Substitutions in an antibody Fv against a Pseudonocardia cold-shock protein

The binder covers a protruding loop of this cold-shock protein and the strand surface beside it.

Target, possibly one domain of the protein: MAEGTVMWFDAERGVGRIAVDGGGELLVHYTQIDGGGRQSLRENDRVSFTVQASESGPRAVRVYTT

Starting Fv: VH: QVQLVQSGAEVKKPGSSVKVSCKASGGTFSEYLYSWVRQAPGQGLEWMGGINPLFGTANYAQKFQGRVTITADESTSTAYMELSSLRSEDTAVYYCARFDDLDPDTLTAVWGQGTTVTVSS VL: QSVLTQPPSVSEAPRQRVTISCSGSSSNIGLLTANWYQQLPGKAPKLLIYYGSNRSSGVSDRFSGSKSGTSASLAISGLQSEDEADYYCAAFDVSLSQNVFGGGTQLTVL

Here is the predicted structure of the unmutated complex.
Amino acid sequence: MAEGTVMWFDAERGVGRIAVDGGGELLVHYTQIDGGGRQSLRENDRVSFTVQASESGPRAVRVYTT
Amino acid sequence: QVQLVQSGAEVKKPGSSVKVSCKASGGTFSEYLYSWVRQAPGQGLEWMGGINPLFGTANYAQKFQGRVTITADESTSTAYMELSSLRSEDTAVYYCARFDDLDPDTLTAVWGQGTTVTVSS
Amino acid sequence: QSVLTQPPSVSEAPRQRVTISCSGSSSNIGLLTANWYQQLPGKAPKLLIYYGSNRSSGVSDRFSGSKSGTSASLAISGLQSEDEADYYCAAFDVSLSQNVFGGGTQLTVL
């Protein structure tokens, strides 16, 4: 489990970026947001997530606000 | 049917630059990662960098940082790789590749035909 | 020096099994997974195995991938002459913040 802060999220395209506590940035796709039916994030939301492999590097999966 | 069509072969002098294009068809251009990989004659594959058009920010291999620029033009569905300050060791086939890894459990890839760049004096 | 180390060549008889190794580190294969690519002579690379052990669409089940510790392996069973190619492992390296390829392995079917 890792934690971070939403840097931005484009609700129209369903993609965003998370600043990871301790450094670095991860991609997030709306399909990975576990918000009780809401698949969106807002700038500065605090989130918890799992890090997973991708061709763009590590990404955030199973993302939820805390 | 997905295709990646690259620009034609180039012969360049040391110190010049080359810009290779990679035109994508099929799917929505911005939904994919576009990577550039080169291969010198008789040598292995070498990852140069990539771009996801949604973010507009390219990632580069440390070896090429400062000499390579990777861009994408959504209006023409075309990715570009520009390599500057060319040397003879930059003689290689340059490939673009498109990856669909949106689903974390699945990866698909399509490769362009390659572009031969020859750097000679 | 490649970040991922592969043997330069391997050979084996038809119908037999061969394994190609890929030695990495804790910053790449140890943390994440490897992909494998096949490159036939004069052709662009082709994705065979992704995220460690998943076969790409249309790839024979004679090809399998696995990981142990910081190393990955590609196994090819029932070897055929059409399997003669160069094989590359690849992974993302978190310390370098980039994808890396192994040096490649030339497979000969004798």
């Amino acid at each position: 489990m890792a934690e971070g802060t939403v840097m931005w999220f484009d609700a129209e395209r369903g993609v965003g970026r998370i600043a990871v506590d301790g450094g670095g940035e991860l991609l997030v796709h709306y399909t990975q947001i576990d918000g009780g039916g809401r698949q969106s994030l807002r700038e500065n939301d605090r989130v918890s997530f799992t890090v997973q492999a991708s061709e763009s590097g590590p990404r955030a999966v199973r993302v939820y606000t805390t | 049917q997905v295709q990646l069509v690259q620009s034609g072969a180039e012969v360049k002098k040391p110190g010049s630059s080359v810009k290779v294009s990679c035109k994508a068809s099929g799917g929505t251009f911005s939904e994919y990662l576009y990577s550039w990989v080169r291969q010198a004659p008789g040598q292995g594959l070498e990852w140069m960098g990539g771009i996801n058009p949604l973010f507009g920010t390219a990632n580069y291999a440390q070896k090429f940082q400062g000499r390579v620029t990777i861009t994408a033009d959504e209006s023409t569905s075309t990715a570009y790789m520009e390599l500057s300050s060319l040397r003879s060791e930059d003689t290689a086939v340059y490939y673009c590749a498109r990856f669909d890894d949106l689903d974390p459990d699945t990866l698909t890839a399509v490769w362009g035909q390659g572009t031969t760049v020859t750097v000679s004096s | 020096q490649s970040v991922l180390t592969q043997p330069p060549s391997v050979s084996e008889a038809p119908r037999q099994r061969v394994t190609i190794s890929c030695s990495g580190s804790s910053s790449n294969i140890g943390l994440l997974t490897a992909n494998w690519y096949q490159q036939l002579p004069g052709k662009a690379p082709k994705l065979l195995i992704y995220y460690g052990s998943n076969r790409s669409s249309g790839v024979s089940d004679r090809f399998s991938g696995s990981k142990s510790g910081t190393s990955a392996s590609l196994a090819i069973s029932g070897l055929q002459s059409e399997d003669e190619a160069d094989y590359y492992c690849a992974a993302f390296d978190v310390s370098l913040s980039q994808n890396v390829f192994g040096g490649g392995t030339q497979l000969t079917v004798l």

At the start, both antibody chains surround the Ala53–Pro58 loop, while the heavy chain also reaches Arg13, Val15, Leu27, His29 and Arg59. Binder residues carry H: or L:, target residues have no prefix, and numbering is sequential along each chain. All structures and binding effects are model predictions, so experiments could disagree. Each mutant is made from and compared with the reference, the best design up to that point.

1. Following H:Leu54→Ile, H:Gly56→Asp, H:Pro104→Val and L:Phe92→Trp, the complex shows improved predicted binding. In CDR-H3, valine keeps proline's packing on Gln32 and Val61 and adds Gln52, with a backbone hydrogen bond. H:Ile54 trades packing on Arg13 and Val15 for a backbone bond to Arg13, which H:Asp56 grazes. L:Trp92 covers Ser56–Pro58 as phenylalanine did. The credit cannot be divided, and all four enter the reference.

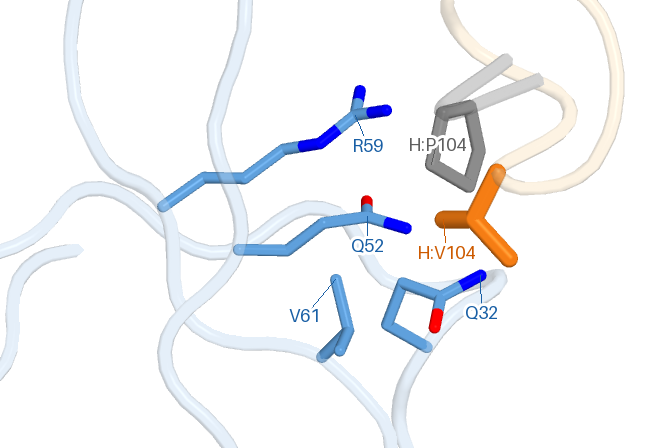
H:Pro104→Val near Gln32, Gln52, Arg59 and Val61, with the old side chain gray, the new one orange and the target blue. Throughout, dashed lines are the polar contacts of just the one model drawn; the text counts only contacts that most of the models share.

2. The way I see it, L:Ala34→Val with L:Asn99→Trp is a large loss for predicted binding. L:Ala34 has no steady target contact, but L:Asn99, in CDR-L3, hydrogen-bonds to Glu55. The mutant yields no reliable pose, so I can only suspect that an indole is too big for the amide's place.

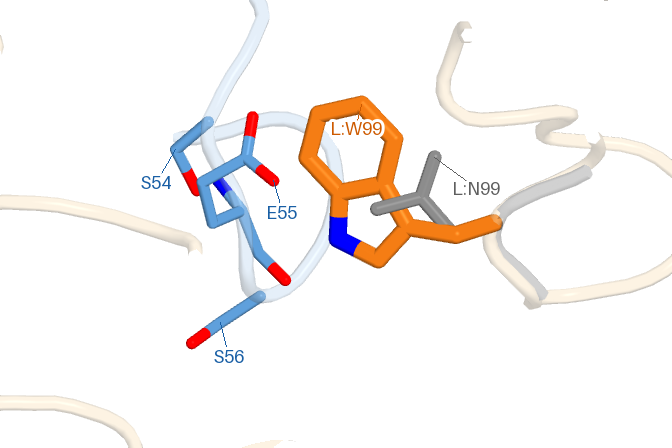
L:Asn99→Trp laid onto the earlier pose, beside Ser54, Glu55 and Ser56.

3. For H:Pro53→Glu, H:Ile54→Thr, H:Phe99→Asn and L:Trp92→Tyr, computed binding deteriorates relative to the reference. Both CDR-H2 positions keep their backbone bonds to Arg13, threonine adds His29, and H:Asn99 still lies against Glu55. Tyrosine loses Ser56, and L:Asn99 switches from the Glu55 side chain to its backbone. These modest changes identify no single cause.

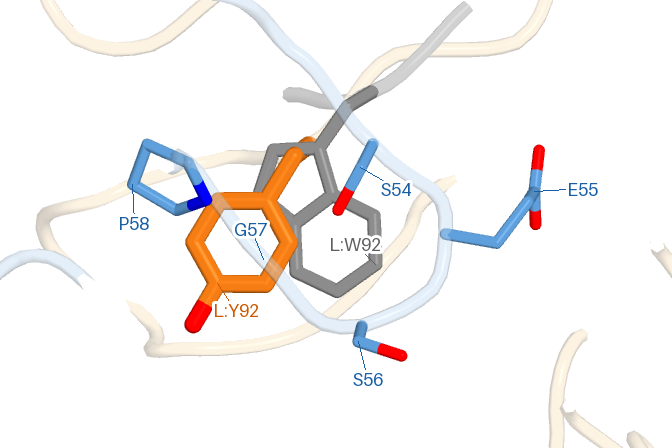
L:Trp92→Tyr beside the loop from Ser54 to Pro58.

4. Following L:Leu31→Phe and L:Asn99→Trp, predicted binding is severely impaired, and again the complex cannot be placed with confidence. L:Leu31 makes no stable contact in the reference, whereas L:Asn99 bonds to Glu55. With a different partner giving the same result, suspicion of the tryptophan grows.

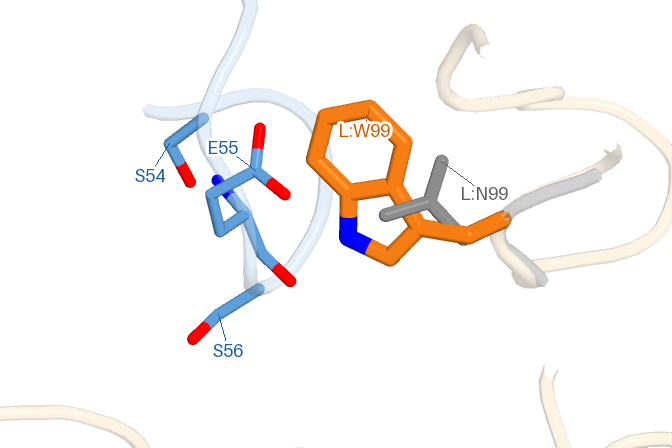
L:Asn99→Trp superimposed on the earlier pose, with Ser54, Glu55 and Ser56.

5. I read H:Ser35→Thr with L:Thr33→Gly as a gain for modelled binding. Neither new residue holds the target, and glycine gives up a glancing contact with Ala53. Elsewhere H:Phe55 gains Arg59 and H:Asp101 gains Ser54, though it nears the like-charged Glu55; hydrogen bonds to Gln52 and Arg59 are lost. The contacts do not explain the gain, which may be indirect. Both substitutions are kept.

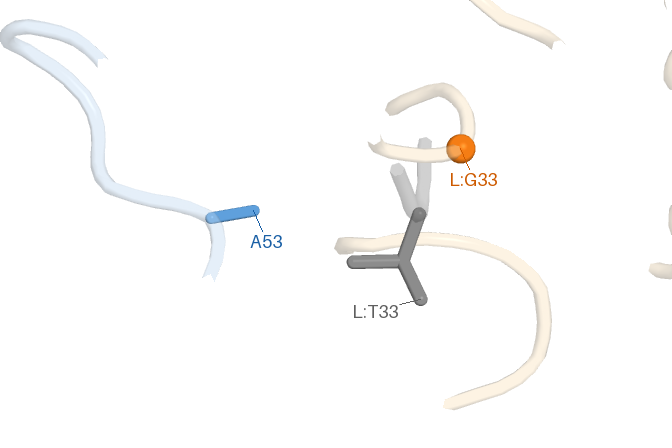
L:Thr33→Gly next to Ala53.

6. With H:Gly50→Val and H:Asn52→Asp in CDR-H2, predicted binding deteriorates. Valine adds packing on Ser56, and aspartate turns a marginal contact with Arg59 into a salt bridge. However, H:Asp101 loses its own salt bridge and backbone bond to Arg59, and H:Pro53 its bond to Arg13. The new acid seems merely to take the arginine from an existing partner.

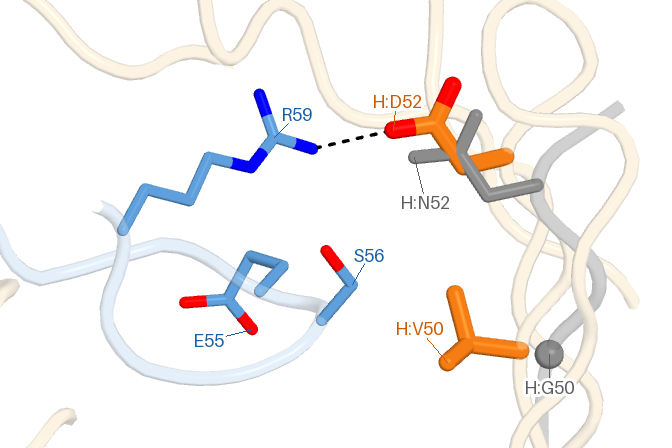
H:Asn52→Asp and H:Gly50→Val with Glu55, Ser56 and Arg59.

7. Following H:Leu33→Phe and H:Phe55→Lys, the complex shows greatly impaired binding in the model. Position H:33, in CDR-H1, still meets Glu55 and Ser56. The ring of H:Phe55 spans Val15, Leu27, Val28, His29 and Arg59, but lysine retains only Leu27 and adds a hydrogen bond to Ser56. A positive, flexible chain probably suits this greasy, arginine-flanked patch poorly, though the extra bulk at H:33 may contribute.

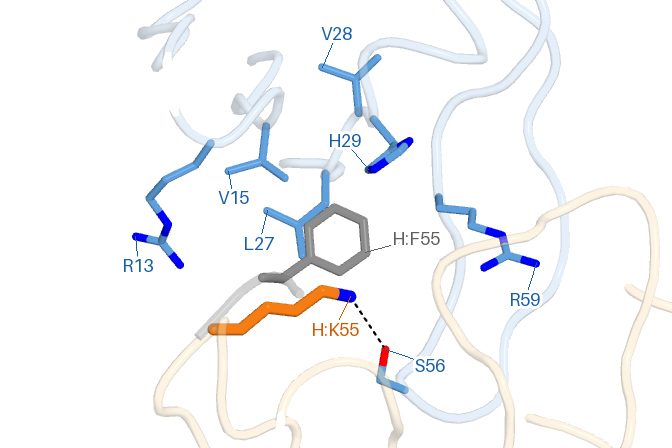
H:Phe55→Lys among Arg13, Val15, Leu27, Val28, His29, Ser56 and Arg59.

8. To my eye, H:Pro53→Tyr with L:Trp92→Ser is a gain for predicted binding, and the pose shifts. Tyrosine loses proline's backbone bond to Arg13. Where tryptophan lay on Glu55–Gly57, serine meets Ala53 and Pro58 and bonds to the Ser54 backbone. H:Thr35 and framework H:Trp47 now bond to the Glu55 backbone, while H:Phe55 gives up Val15 and Val28. Removing the indole plausibly lets the loop settle between the chains, although neither substitution is tested alone. This becomes the reference.

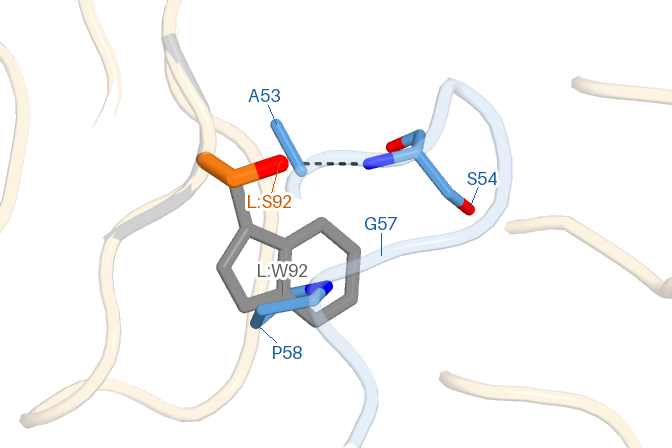
L:Trp92→Ser, with the old binder laid onto the new pose, near Ala53, Ser54, Gly57 and Pro58.

9. For H:Ala109→Leu with L:Asn99→Trp, computed binding falls steeply and no trustworthy pose emerges. H:Ala109 lacks a steady target contact, while L:Asn99 now bonds to the backbone of Ser54 and Glu55. Tryptophan is the common factor in three such collapses, suggesting that this site needs a compact polar group.

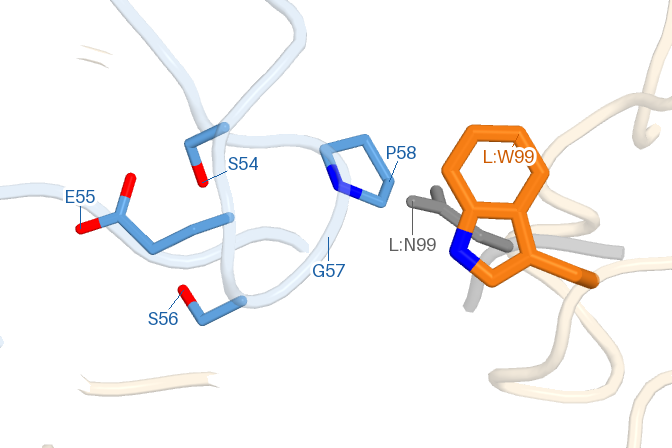
L:Asn99→Trp against the Ser54–Pro58 loop.

10. Following H:Phe99→Arg and L:Asn35→Arg, predicted binding is much poorer. Both original residues contact Glu55, so positive charge might seem attractive, but no salt bridge forms. H:Arg99 loses the contact, and L:Arg35 only leans on the glutamate that asparagine hydrogen-bonded. I infer that arginine is too long for this enclosed site.

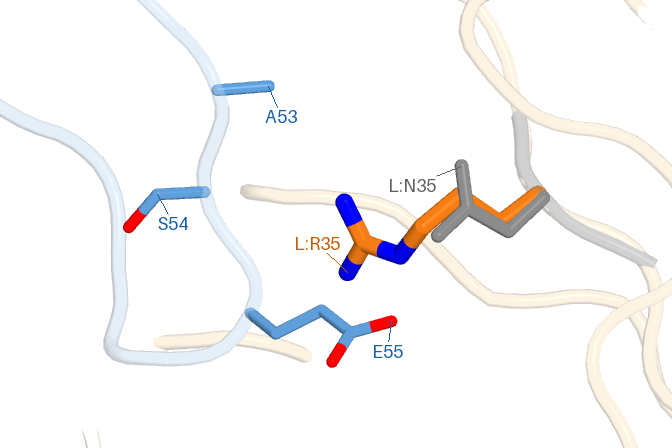
L:Asn35→Arg with Ala53, Ser54 and Glu55.

11. As I see it, H:Ile54→His with H:Ala58→Phe is a loss for modelled binding. Histidine drops a faint contact with His29, and phenylalanine only skims Arg17 and Leu27, the latter already within alanine's reach. H:Asp56 gains a salt bridge to Arg13, but H:Thr57 loses its bond there and H:Asn59 leaves Leu27. The rings apparently disturb CDR-H2 while burying little.

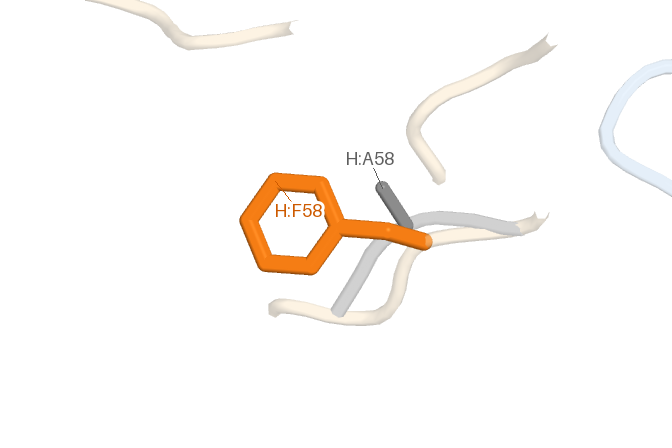
H:Ala58→Phe, with no target residue close enough to be drawn.

12. With H:Ile51→Asn, H:Ile54→Leu, H:Leu107→Phe and L:Tyr51→Trp, predicted binding persists about unchanged. The first two remain at the fringes of Ser56 and His29. Phenylalanine packs more fully on Glu55, and tryptophan extends tyrosine's Ala53 contact to Ser54 and Glu55 while keeping its hydrogen bond. Losing the bonds from H:Thr57 to Arg13 and L:Tyr37 to Glu55 may offset this packing. The reference stands.

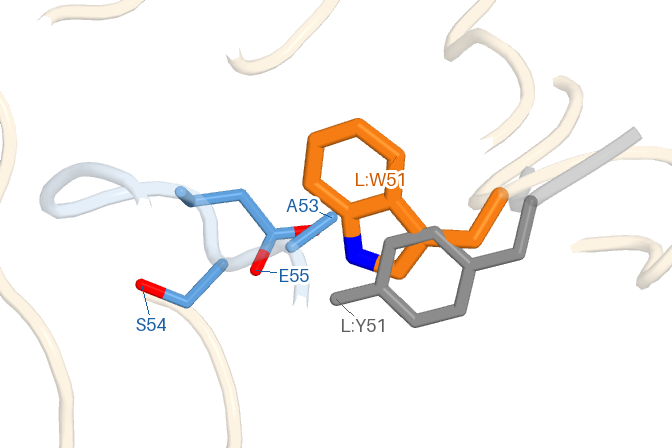
L:Tyr51→Trp alongside Ala53, Ser54 and Glu55.

13. Following H:Leu33→Ala and H:Phe99→Thr, the complex shows improved computed binding. Leucine pressed on Glu55 and Ser56, whereas alanine only brushes Ser56; threonine keeps phenylalanine's contact with Glu55. No new contact accounts for the gain, but less hydrophobic bulk around a charged residue may help. Asparagine at H:99 belonged to a poorer mutant in the earlier pose, so small size is no guarantee. Both substitutions carry forward.

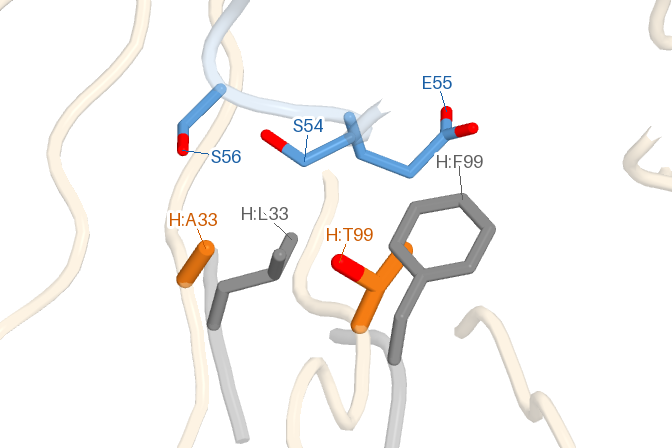
H:Leu33→Ala and H:Phe99→Thr around Ser54, Glu55 and Ser56.

14. I take H:Ile54→His with L:Leu32→Tyr as a large loss for predicted binding. Histidine still meets His29, and tyrosine keeps leucine's packing on Val51–Ala53, adding a bond to the Val51 backbone. However, L:Leu31 loses Val51 and L:Val94 loses Val20. The larger ring may displace these hydrophobic neighbours, though H:His54 has now appeared in two poorer mutants.

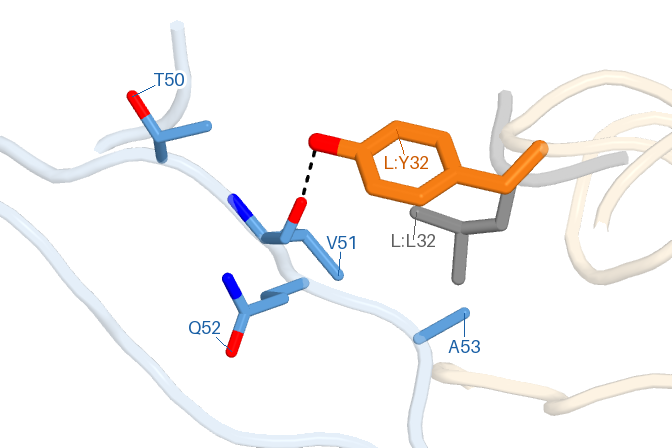
L:Leu32→Tyr near Thr50, Val51, Gln52 and Ala53.

15. For H:Asn52→Ser with L:Ser97→Asp, modelled binding deteriorates sharply. Position H:52 stays marginal to Ser56 and Arg59. In CDR-L3, the serine's bond to the Glu25 backbone gives way to weak contacts with Arg17, Glu25 and Pro58. Aspartate is a poor hydrogen-bond donor and may be repelled by Glu25. H:Thr57 also loses Arg13 and Leu27, so the damage involves both chains.

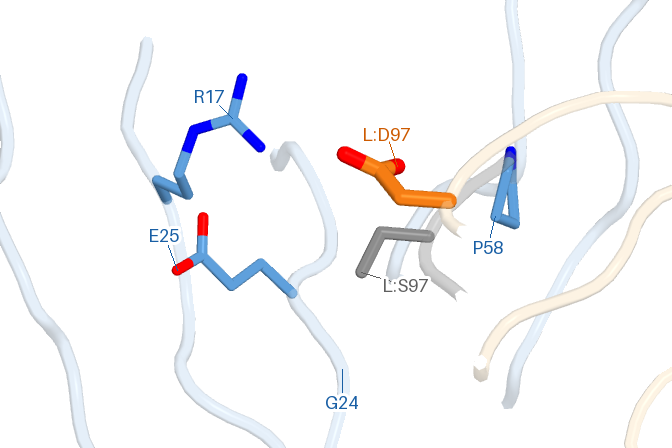
L:Ser97→Asp with Arg17, Gly24, Glu25 and Pro58.

16. Following H:Asn52→Tyr and H:Asp101→Thr, predicted binding is impaired. Tyrosine goes beyond asparagine's light touch, packing on Ser56 and Arg59 and bonding to Ser54, while H:Tyr34 and H:Thr35 gain bonds to Ser56. Threonine loses aspartate's slight contacts with Ser54, Glu55 and Arg59. The contacts alone would suggest a gain; perhaps the acid near Arg59 matters, or the ring strains the fit.

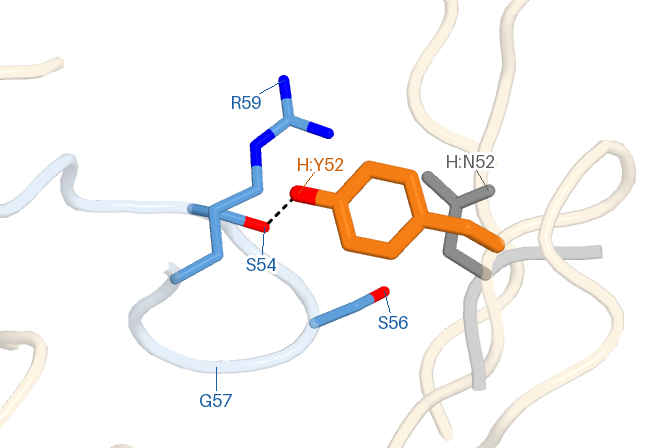
H:Asn52→Tyr among Ser54, Ser56, Gly57 and Arg59.

17. In my reading, H:Phe55→Thr with L:Gln98→Lys is a large loss for computed binding. Position L:98 grazes Pro58 either way. Threonine reaches Val15 and His29 but surrenders Leu27, Val28, Arg59 and the backbone bond to Arg13. As with lysine at H:55, losing the broad aromatic surface is the likeliest cause.

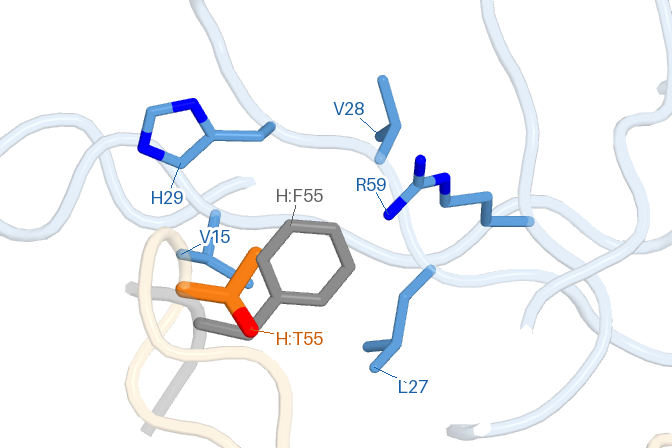
H:Phe55→Thr facing Val15, Leu27, Val28, His29 and Arg59.

The best design is mutant 13, which accumulates the substitutions of mutants 1, 5, 8 and 13. It has a confidently modelled interface and is predicted to bind far better than the start.

Final Fv: VH: QVQLVQSGAEVKKPGSSVKVSCKASGGTFSEYAYTWVRQAPGQGLEWMGGINYIFDTANYAQKFQGRVTITADESTSTAYMELSSLRSEDTAVYYCARTDDLDVDTLTAVWGQGTTVTVSS VL: QSVLTQPPSVSEAPRQRVTISCSGSSSNIGLLGANWYQQLPGKAPKLLIYYGSNRSSGVSDRFSGSKSGTSASLAISGLQSEDEADYYCAASDVSLSQNVFGGGTQLTVL

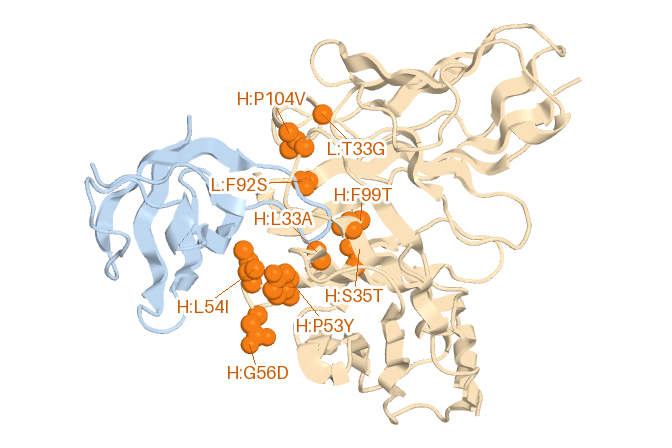
The final complex, with the target pale blue, the binder pale orange and side chains that differ from the start as orange spheres.

Since every mutant combines substitutions, preferences at single positions remain inferences. Above all, the predictions favor a roomy, polar socket for the loop around Glu55. L:Asn35 and L:Tyr37 bond to the glutamate's side chain, and H:Thr35, H:Trp47, H:Asn59, L:Ser92 and L:Asn99 to the loop's backbone. Small residues at H:33, H:99 and L:92 appear to leave it space.

On one flank, the predictions favor aromatic H:Phe55 across Leu27, Val28, His29 and Arg59, an aliphatic residue at H:54, and H:Thr57 bonding to Arg13. On the other, they favor aliphatic L:Leu31, L:Leu32 and L:Val94 on the patch formed by Val20 and Val51–Ala53, with neutral L:Ser97 at the Glu25 backbone.

They argue against tryptophan at L:99, arginines aimed at Glu55, an acid beside Glu25, histidine at H:54, and replacing H:Phe55 or H:Asn52. A new salt bridge or hydrogen bond appears to be worth little when it costs the contacts around it.